Designing a minibinder against a Devosia lysozyme inhibitor

The binder covers a patch of beta strands and adjoining loops on the membrane-bound inhibitor of C-type lysozyme from Devosia. Valines and aromatic rings lie among polar side chains on the strands, and a loop rich in glycine and serine borders them. The binder is a helical protein of 67 residues. All structures here are generated by a model, and the effects on binding are predicted from them, not measured.

Target sequence: MNARFAGPALLAFCLAPCAAFADSGQVELTTAGEFQQTKVTYDCGDNGSLDVSYVNADPNFLAVVPVSGETQPLVFASVLSGSGVRYAAGKYVWWSTGNTANLYDTTQDDNAPALLSCTQK

Starting binder: GDSEEEIKSLKSQIRELKNSLRIKKYWLKRARGKPKAPKWLIKRIKINIKRLKISIKNLKEALRRAA

Predicted starting complex, target first:
């Protein structure tokens, strides 16, 4: 009667991927017009260089702007303005005039300086 | 600077002003729709569009001179 098997126990260590990573998703924008996406590089003086991606999918006009203190670039949506092209995301306004653009914090006083003052490269 | 770099910069600037013009024309259309935006705002948008067209014309002239 030999019913004892003394085989080595193989312990498989699986390195599980870190499940705490952020998720990603996609939004499909449908437009009857021409879809356009362009990247514009700005010189923001002492704040360095800034890359802004513009997405045109009429009726949606977006600016994807890196903002200091935000972990991801913010998606700004175009809003009605009398002068220049104004984009809004939360408390921030990205205001493009000609080949210049400024970032404002709308929680600040109306006379507060822009957070960024930038010129297209 | 370099003539090639100036031409590239002018083309890029014209492209971005044309983009702004497209967006301002969209907002003019919306401002005129119902409910209609105040007349002073519509007038300001029209002036902005006119200035954009002039700026584009001037940049196109500079591009022709550089080419």

The binder's first helix supplies most of the starting interface, reaching from target Q120 across target F61 and V85 to the loop that spans target V79 to G84. Its second helix meets that same loop through L41, R44 and N48. Each round applies substitutions to the parent sequence, meaning the best binder so far.

Round 1 changes A to L at position 31 and L to Y at position 41, and computed binding drops sharply. In the parent, binder L41 rests against target L80, which A31 only grazes. Two larger side chains may crowd that leucine, but the variant cannot be placed reliably on the target, so its contacts are unknown.

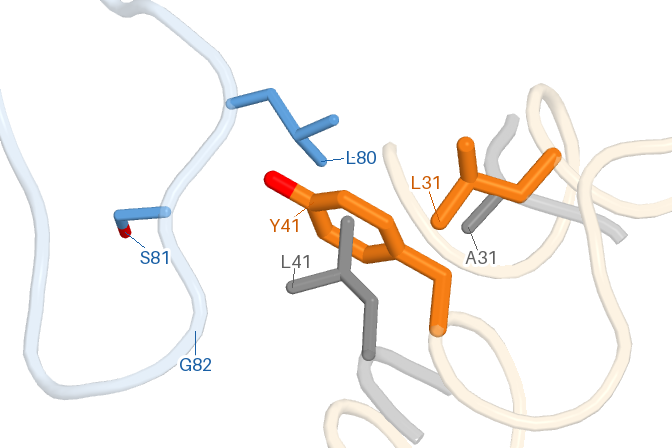
L to Y at position 41 and A to L at position 31, with old side chains in gray, new ones in orange, and target L80, S81 and G82 in blue. These views use one predicted model apiece and draw its polar contacts as dashes; the text goes by what most predictions agree on, which may be fewer bonds.

Round 2, R to D at position 44 with N to L at position 48, is predicted to weaken binding greatly. Binder R44 lies against target G82, and N48 hydrogen bonds to the backbone of target G84. No dependable complex emerges. Leucine's side chain cannot make that bond, though the charge reversal could also contribute.

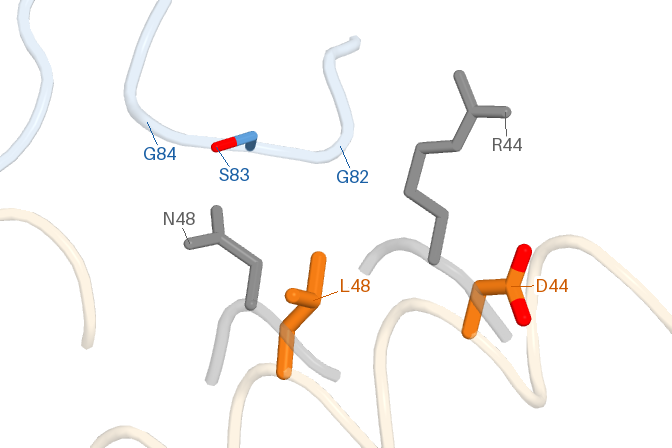
N to L at position 48 and R to D at position 44, beside target G82, S83 and G84.

In round 3, S to A at position 12 and S to Q at position 20 improve predicted binding. Binder S20 hardly reaches target V85 and S96, whereas glutamine lies against target V85 and G98 and hydrogen bonds to the latter's backbone. Binder A12 bonds to target Q120 through its own backbone, while E16 loses contact with target V40. Glutamine's reach is a plausible source of the gain, although neither change is tested alone. Both enter the parent sequence.

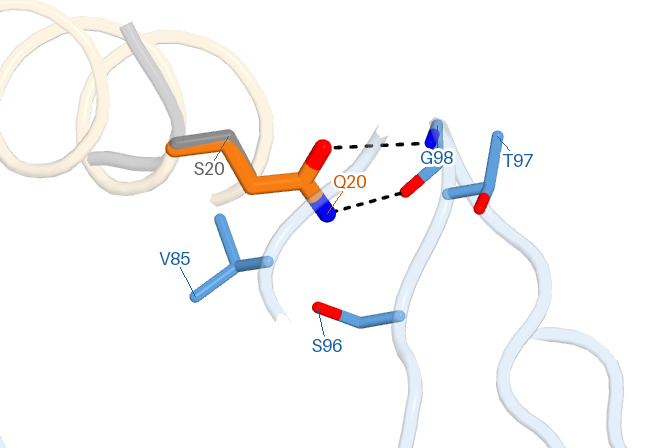
S to Q at position 20, with target V85, S96, T97 and G98.

Round 4 pairs N to Q at position 19 with I to Y at position 45, and predicted binding is greatly reduced. Binder N19 hydrogen bonds to target N56, and I45 skims target L80 to G82. A longer amide or a bulky ring might fit poorly, but the modelled placement is too uncertain to tell.

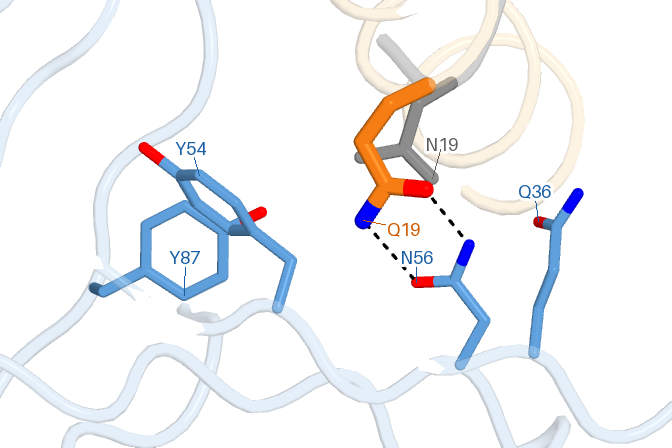
N to Q at position 19, among target Q36, Y54, N56 and Y87.

With L to R at position 17 and K to F at position 24 in round 5, computed binding falls steeply. Binder L17 touches target G98, while K24 lies along target G84 and V85 and hydrogen bonds to the backbone of target S81, G82 and G84. Lysine's amino group suits exposed carbonyls, and phenylalanine has no equivalent, which may be why the variant finds no convincing position.

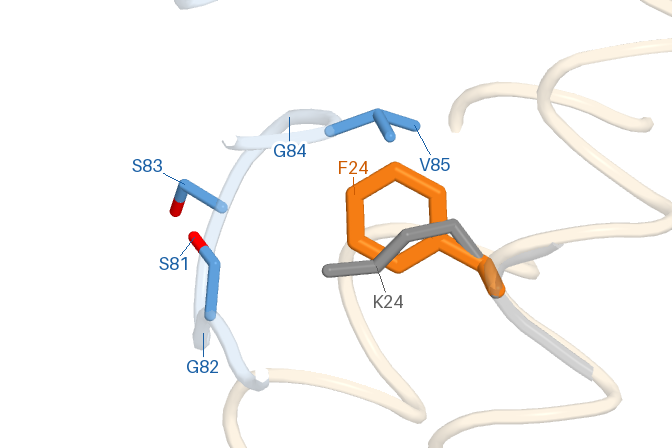
K to F at position 24, laid onto the earlier design's pose beside target S81 to V85.

Round 6 brings Q to Y at position 13 and K to Q at position 24, which are predicted to weaken binding severely. Binder Y13 keeps contact with target N99 and adds target G98. Q24 still meets target V85, but of the loop bonds it retains only that to target S81. Binder N48 also loses its bond to target G84. Although W27 gains one to target V79, a looser hold on the loop is a likely cost.

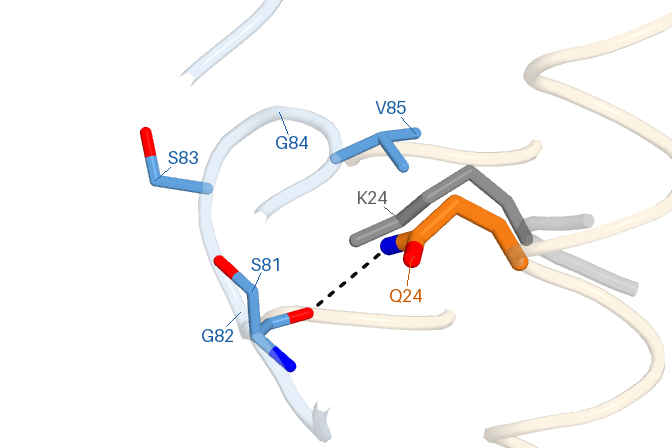
K to Q at position 24, facing target S81 to V85.

Round 7 makes R to Q at position 22 and I to P at position 23, and computed binding goes far down. Binder Q22 preserves the hydrogen bond to target Q36 and adds contact with target N56, and P23 still covers target F61 and V85. However, binder N19 rearranges its bonds and A12 releases target Q120. Proline lacks a backbone NH and may distort the helix.

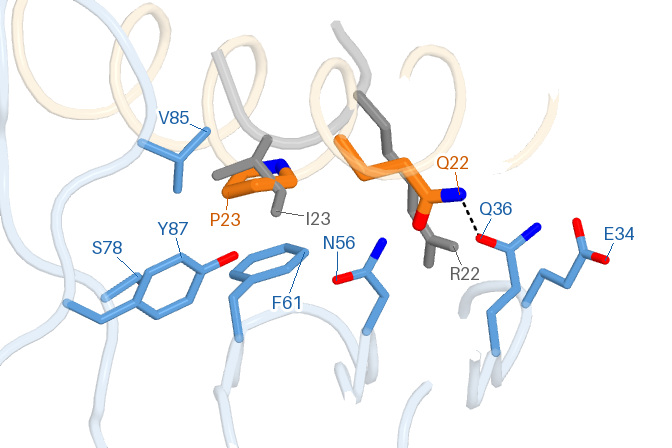
I to P at position 23 and R to Q at position 22, near target Q36, N56, F61 and V85.

Round 8 combines E to Q at position 16, Q to E at position 20, R to P at position 44 and I to V at position 45. Predicted binding is much reduced, with no trustworthy arrangement of the chains. In the parent, E16 meets target Q120, Q20 sits on target V85 and G98, and R44 and I45 border target G82. A partly buried charge at 20 or a proline in the second helix could each be responsible.

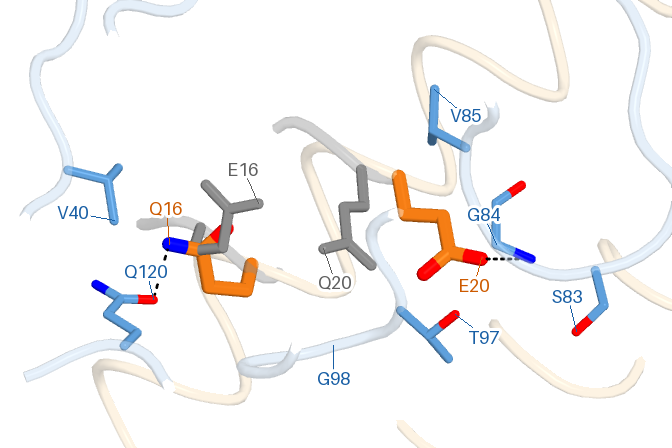
Q to E at position 20 and E to Q at position 16, with target V40, V85, G98 and Q120.

Round 9 introduces E to A at position 16, L to A at position 17, Y to W at position 26 and W to F at position 27. Computed binding declines heavily, and the binder's placement is unresolved. The alanines offer less surface to target Q120 and G98, a larger ring must fit against target P59 and F61, and phenylalanine cannot reproduce the hydrogen bond from binder W27 to target S78. Any of these might matter.

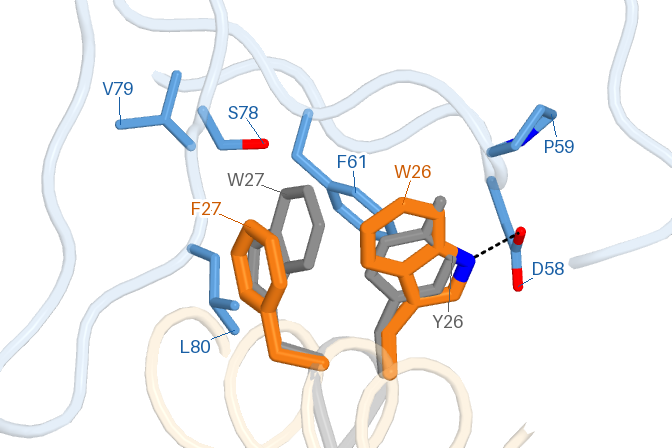
W to F at position 27 and Y to W at position 26, near target P59, F61, S78 and L80.

In round 10, R to S at position 22 and I to Y at position 45 are predicted to weaken binding greatly. No reliable complex forms in the model. Serine is probably too short for the bond from binder R22 to target Q36. The result resembles round 4, casting suspicion on tyrosine beside target L80 to G82 without isolating it.

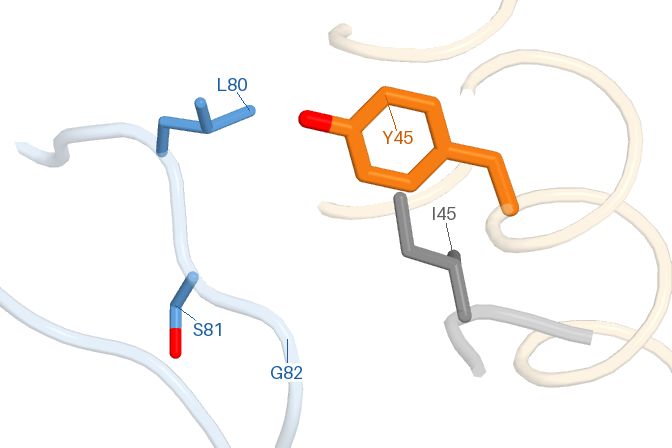
I to Y at position 45, next to target L80, S81 and G82.

Round 11 changes L to E at position 17 and N to G at position 48, and computed binding goes down. Binder E17 touches target G98 as leucine does, but G48 gives up the bond to target G84 and makes no lasting contact. That loss, perhaps with glycine's tendency to loosen helices, could explain the decline.

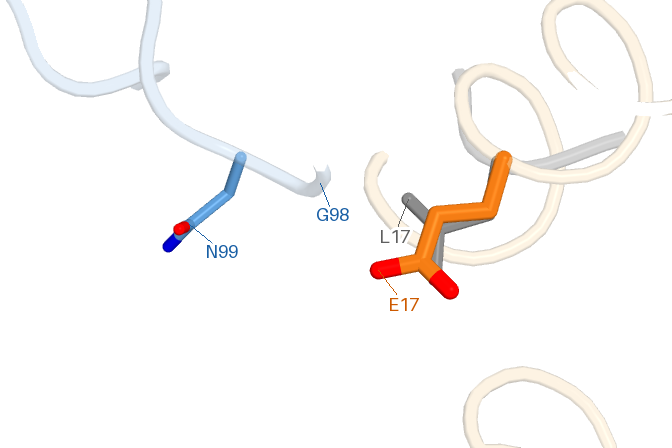
L to E at position 17, beside target G98 and N99.

Round 12 applies A to V at position 12, E to A at position 16, L to T at position 17 and K to R at position 24. Predicted binding is sharply reduced, and the binder sits differently. Its residue 12 moves from target Q120 to target Q36, T38, Y54 and N56, while 16 and 17 shift toward target V85. Binder R24 leans on target L80 and keeps only the loop bond to target S81. Conserving the positive charge does not preserve the fit in this combination.

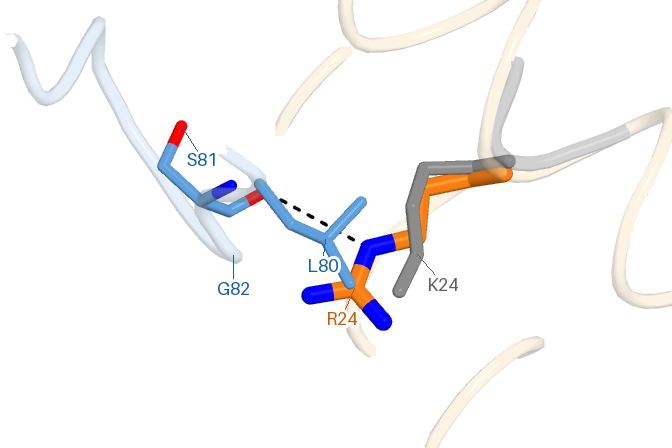
K to R at position 24 near target L80, S81 and G82, with the old binder laid onto the new pose.

Round 13, E to N at position 16 with R to Q at position 22, is predicted to strengthen binding. Where binder E16 simply touches target Q120, N16 also hydrogen bonds to it and contacts target V40. Binder Q22 trades the bond to target Q36 for one to target N56 and settles against target F61. Nearby, binder Q20 gains a bond to target S96. Shorter, neutral amides seem to seat the helix better on these strands, and both are carried forward. This also points to proline as the main problem in round 7.

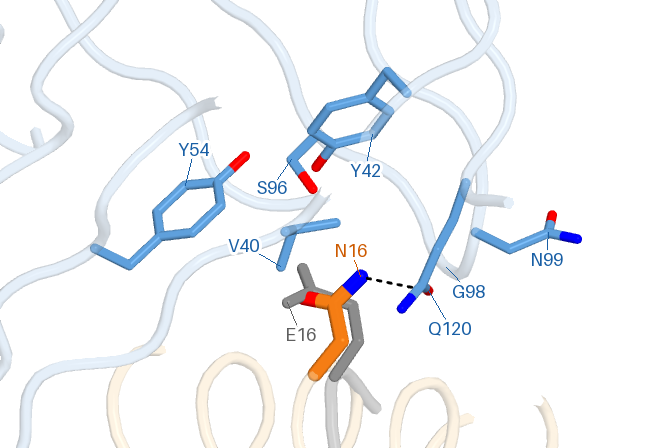
E to N at position 16, with target V40, Y42, Y54 and Q120.

With Y to R at position 26 and R to K at position 44, round 14 lowers computed binding by a wide margin. Binder R26 forms a salt bridge with target D58 and stays on target F61, but leaves target P59, and W27 loses its bond to target S78. Binder K44 maintains contact with target G82. The new charge pair apparently cannot replace an aromatic ring lying against proline.

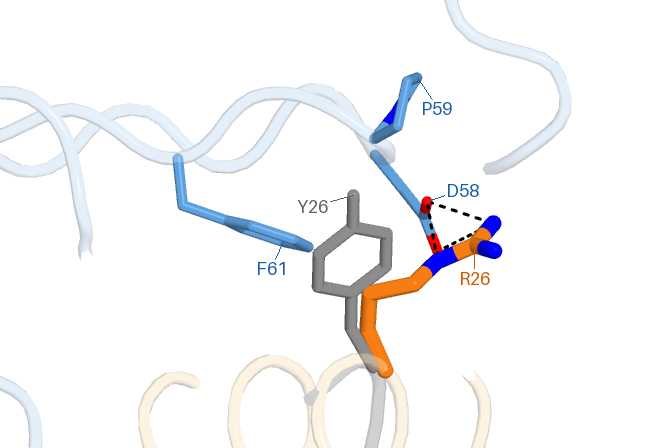
Y to R at position 26, beside target D58, P59 and F61.

In round 15, N to K at position 19 and Q to L at position 22 reduce predicted binding. Binder N19, which in this parent hydrogen bonds to target T38, gives way to a lysine resting on target Y54. L22 loses the bond to target N56 and the contact with target F61, only brushing target Q36 and N56. This polar patch appears to prefer the amides.

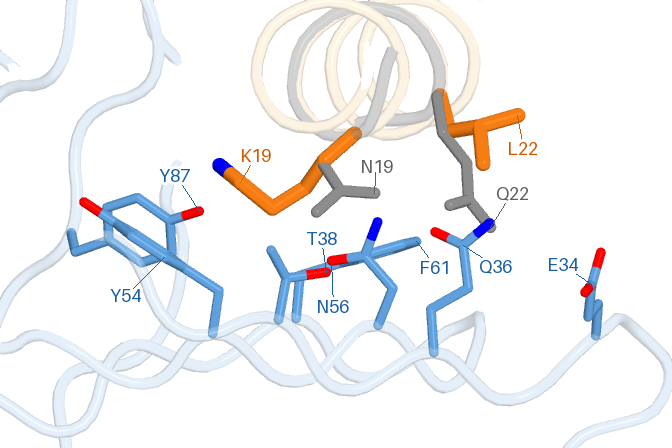
Q to L at position 22 and N to K at position 19, among target Q36, T38, Y54, N56 and F61.

Round 16 makes R to L at position 15 and L to R at position 17, leaving predicted binding essentially unchanged. Old and new side chains alike touch target T38 from position 15 and target G98 from position 17, suggesting undemanding contacts. The parent sequence is retained. The tolerance of arginine here makes phenylalanine the likelier cause in round 5.

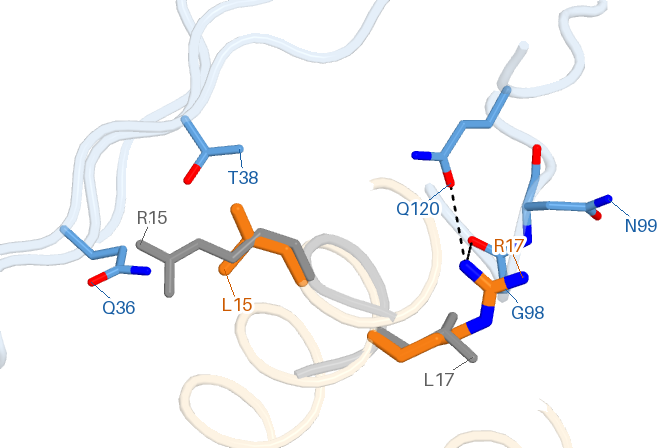
L to R at position 17 and R to L at position 15, near target T38, G98 and N99.

Round 17 couples R to D at position 15 with K to F at position 24, and computed binding drops steeply. Binder D15 scarcely reaches target T38. F24 still covers target G84 and V85 but makes no bonds to the loop backbone, and binder W27 and N48 lose theirs to target S78 and G84, respectively. Together with the earlier changes at position 24, this suggests that the loop needs lysine's particular hydrogen bonding.

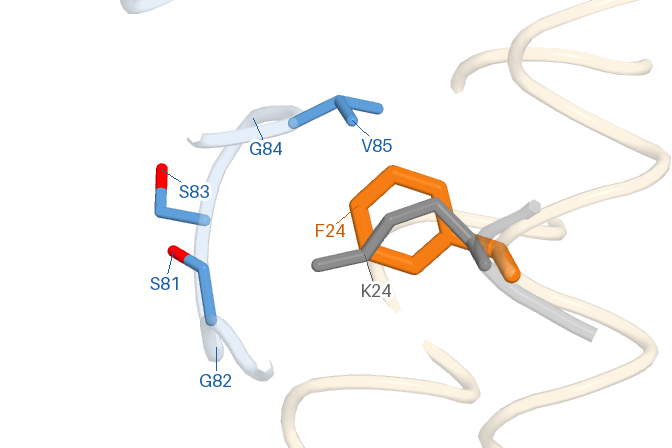
K to F at position 24, against target S81 to V85.

Round 18 combines I to N at position 23, R to K at position 30, R to E at position 32 and N to D at position 48. Computed binding goes up. Binder N23 keeps isoleucine's contacts with target F61 and V85 and adds hydrogen bonds to target S78 and Y87. D48 retains the bond to target G84, and positions 30 and 32 have no persistent target contact before or after. Pairing with hydroxyl groups beside a hydrophobic patch is the most visible explanation, though N23 is not tested alone. All four substitutions are kept.

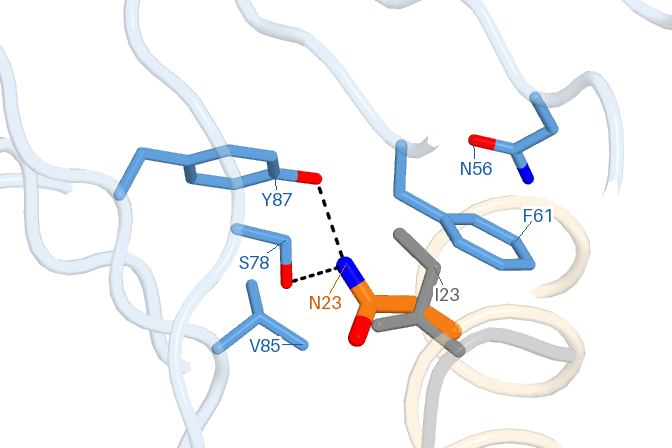
I to N at position 23, surrounded by target N56, F61, S78, V85 and Y87.

The round 18 design, which also carries the substitutions of rounds 3 and 13, is the best overall. Its predicted binding is greatly improved over the start, and its interface is modelled with confidence.

Final binder: GDSEEEIKSLKAQIRNLKNQLQNKKYWLKKAEGKPKAPKWLIKRIKIDIKRLKISIKNLKEALRRAA

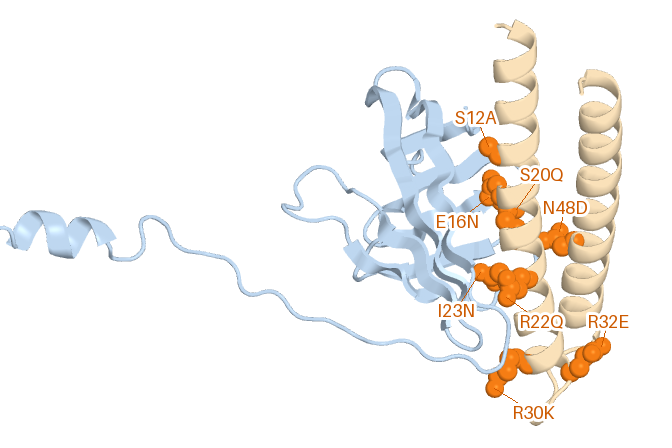
The whole final complex, with the target in pale blue, the binder in pale orange and side chains that differ from the start as orange spheres.

The predictions favor a helix that presents neutral amides to the target's strands: asparagine at 16 for target V40 and Q120, asparagine at 19 and glutamine at 22 for target N56, glutamine at 20 for target S96 and G98, and asparagine at 23 for target S78 and Y87. They also favor lysine at 24 and asparagine or aspartate at 48 to bond with the backbone of the glycine-rich loop. Aromatic rings complete the interface, with tyrosine at 26 against target P59 and F61 and tryptophan at 27 along target S78 to L80. Binder positions 15 and 17 appear more permissive.

Because substitutions always come in groups, the warnings are inferences. The predictions argue against replacing binder K24, Y26 or W27, putting proline in either helix, removing the hydrogen bonding group at 22 or 48, and adding bulk at 31, 41 or 45 beside target L80.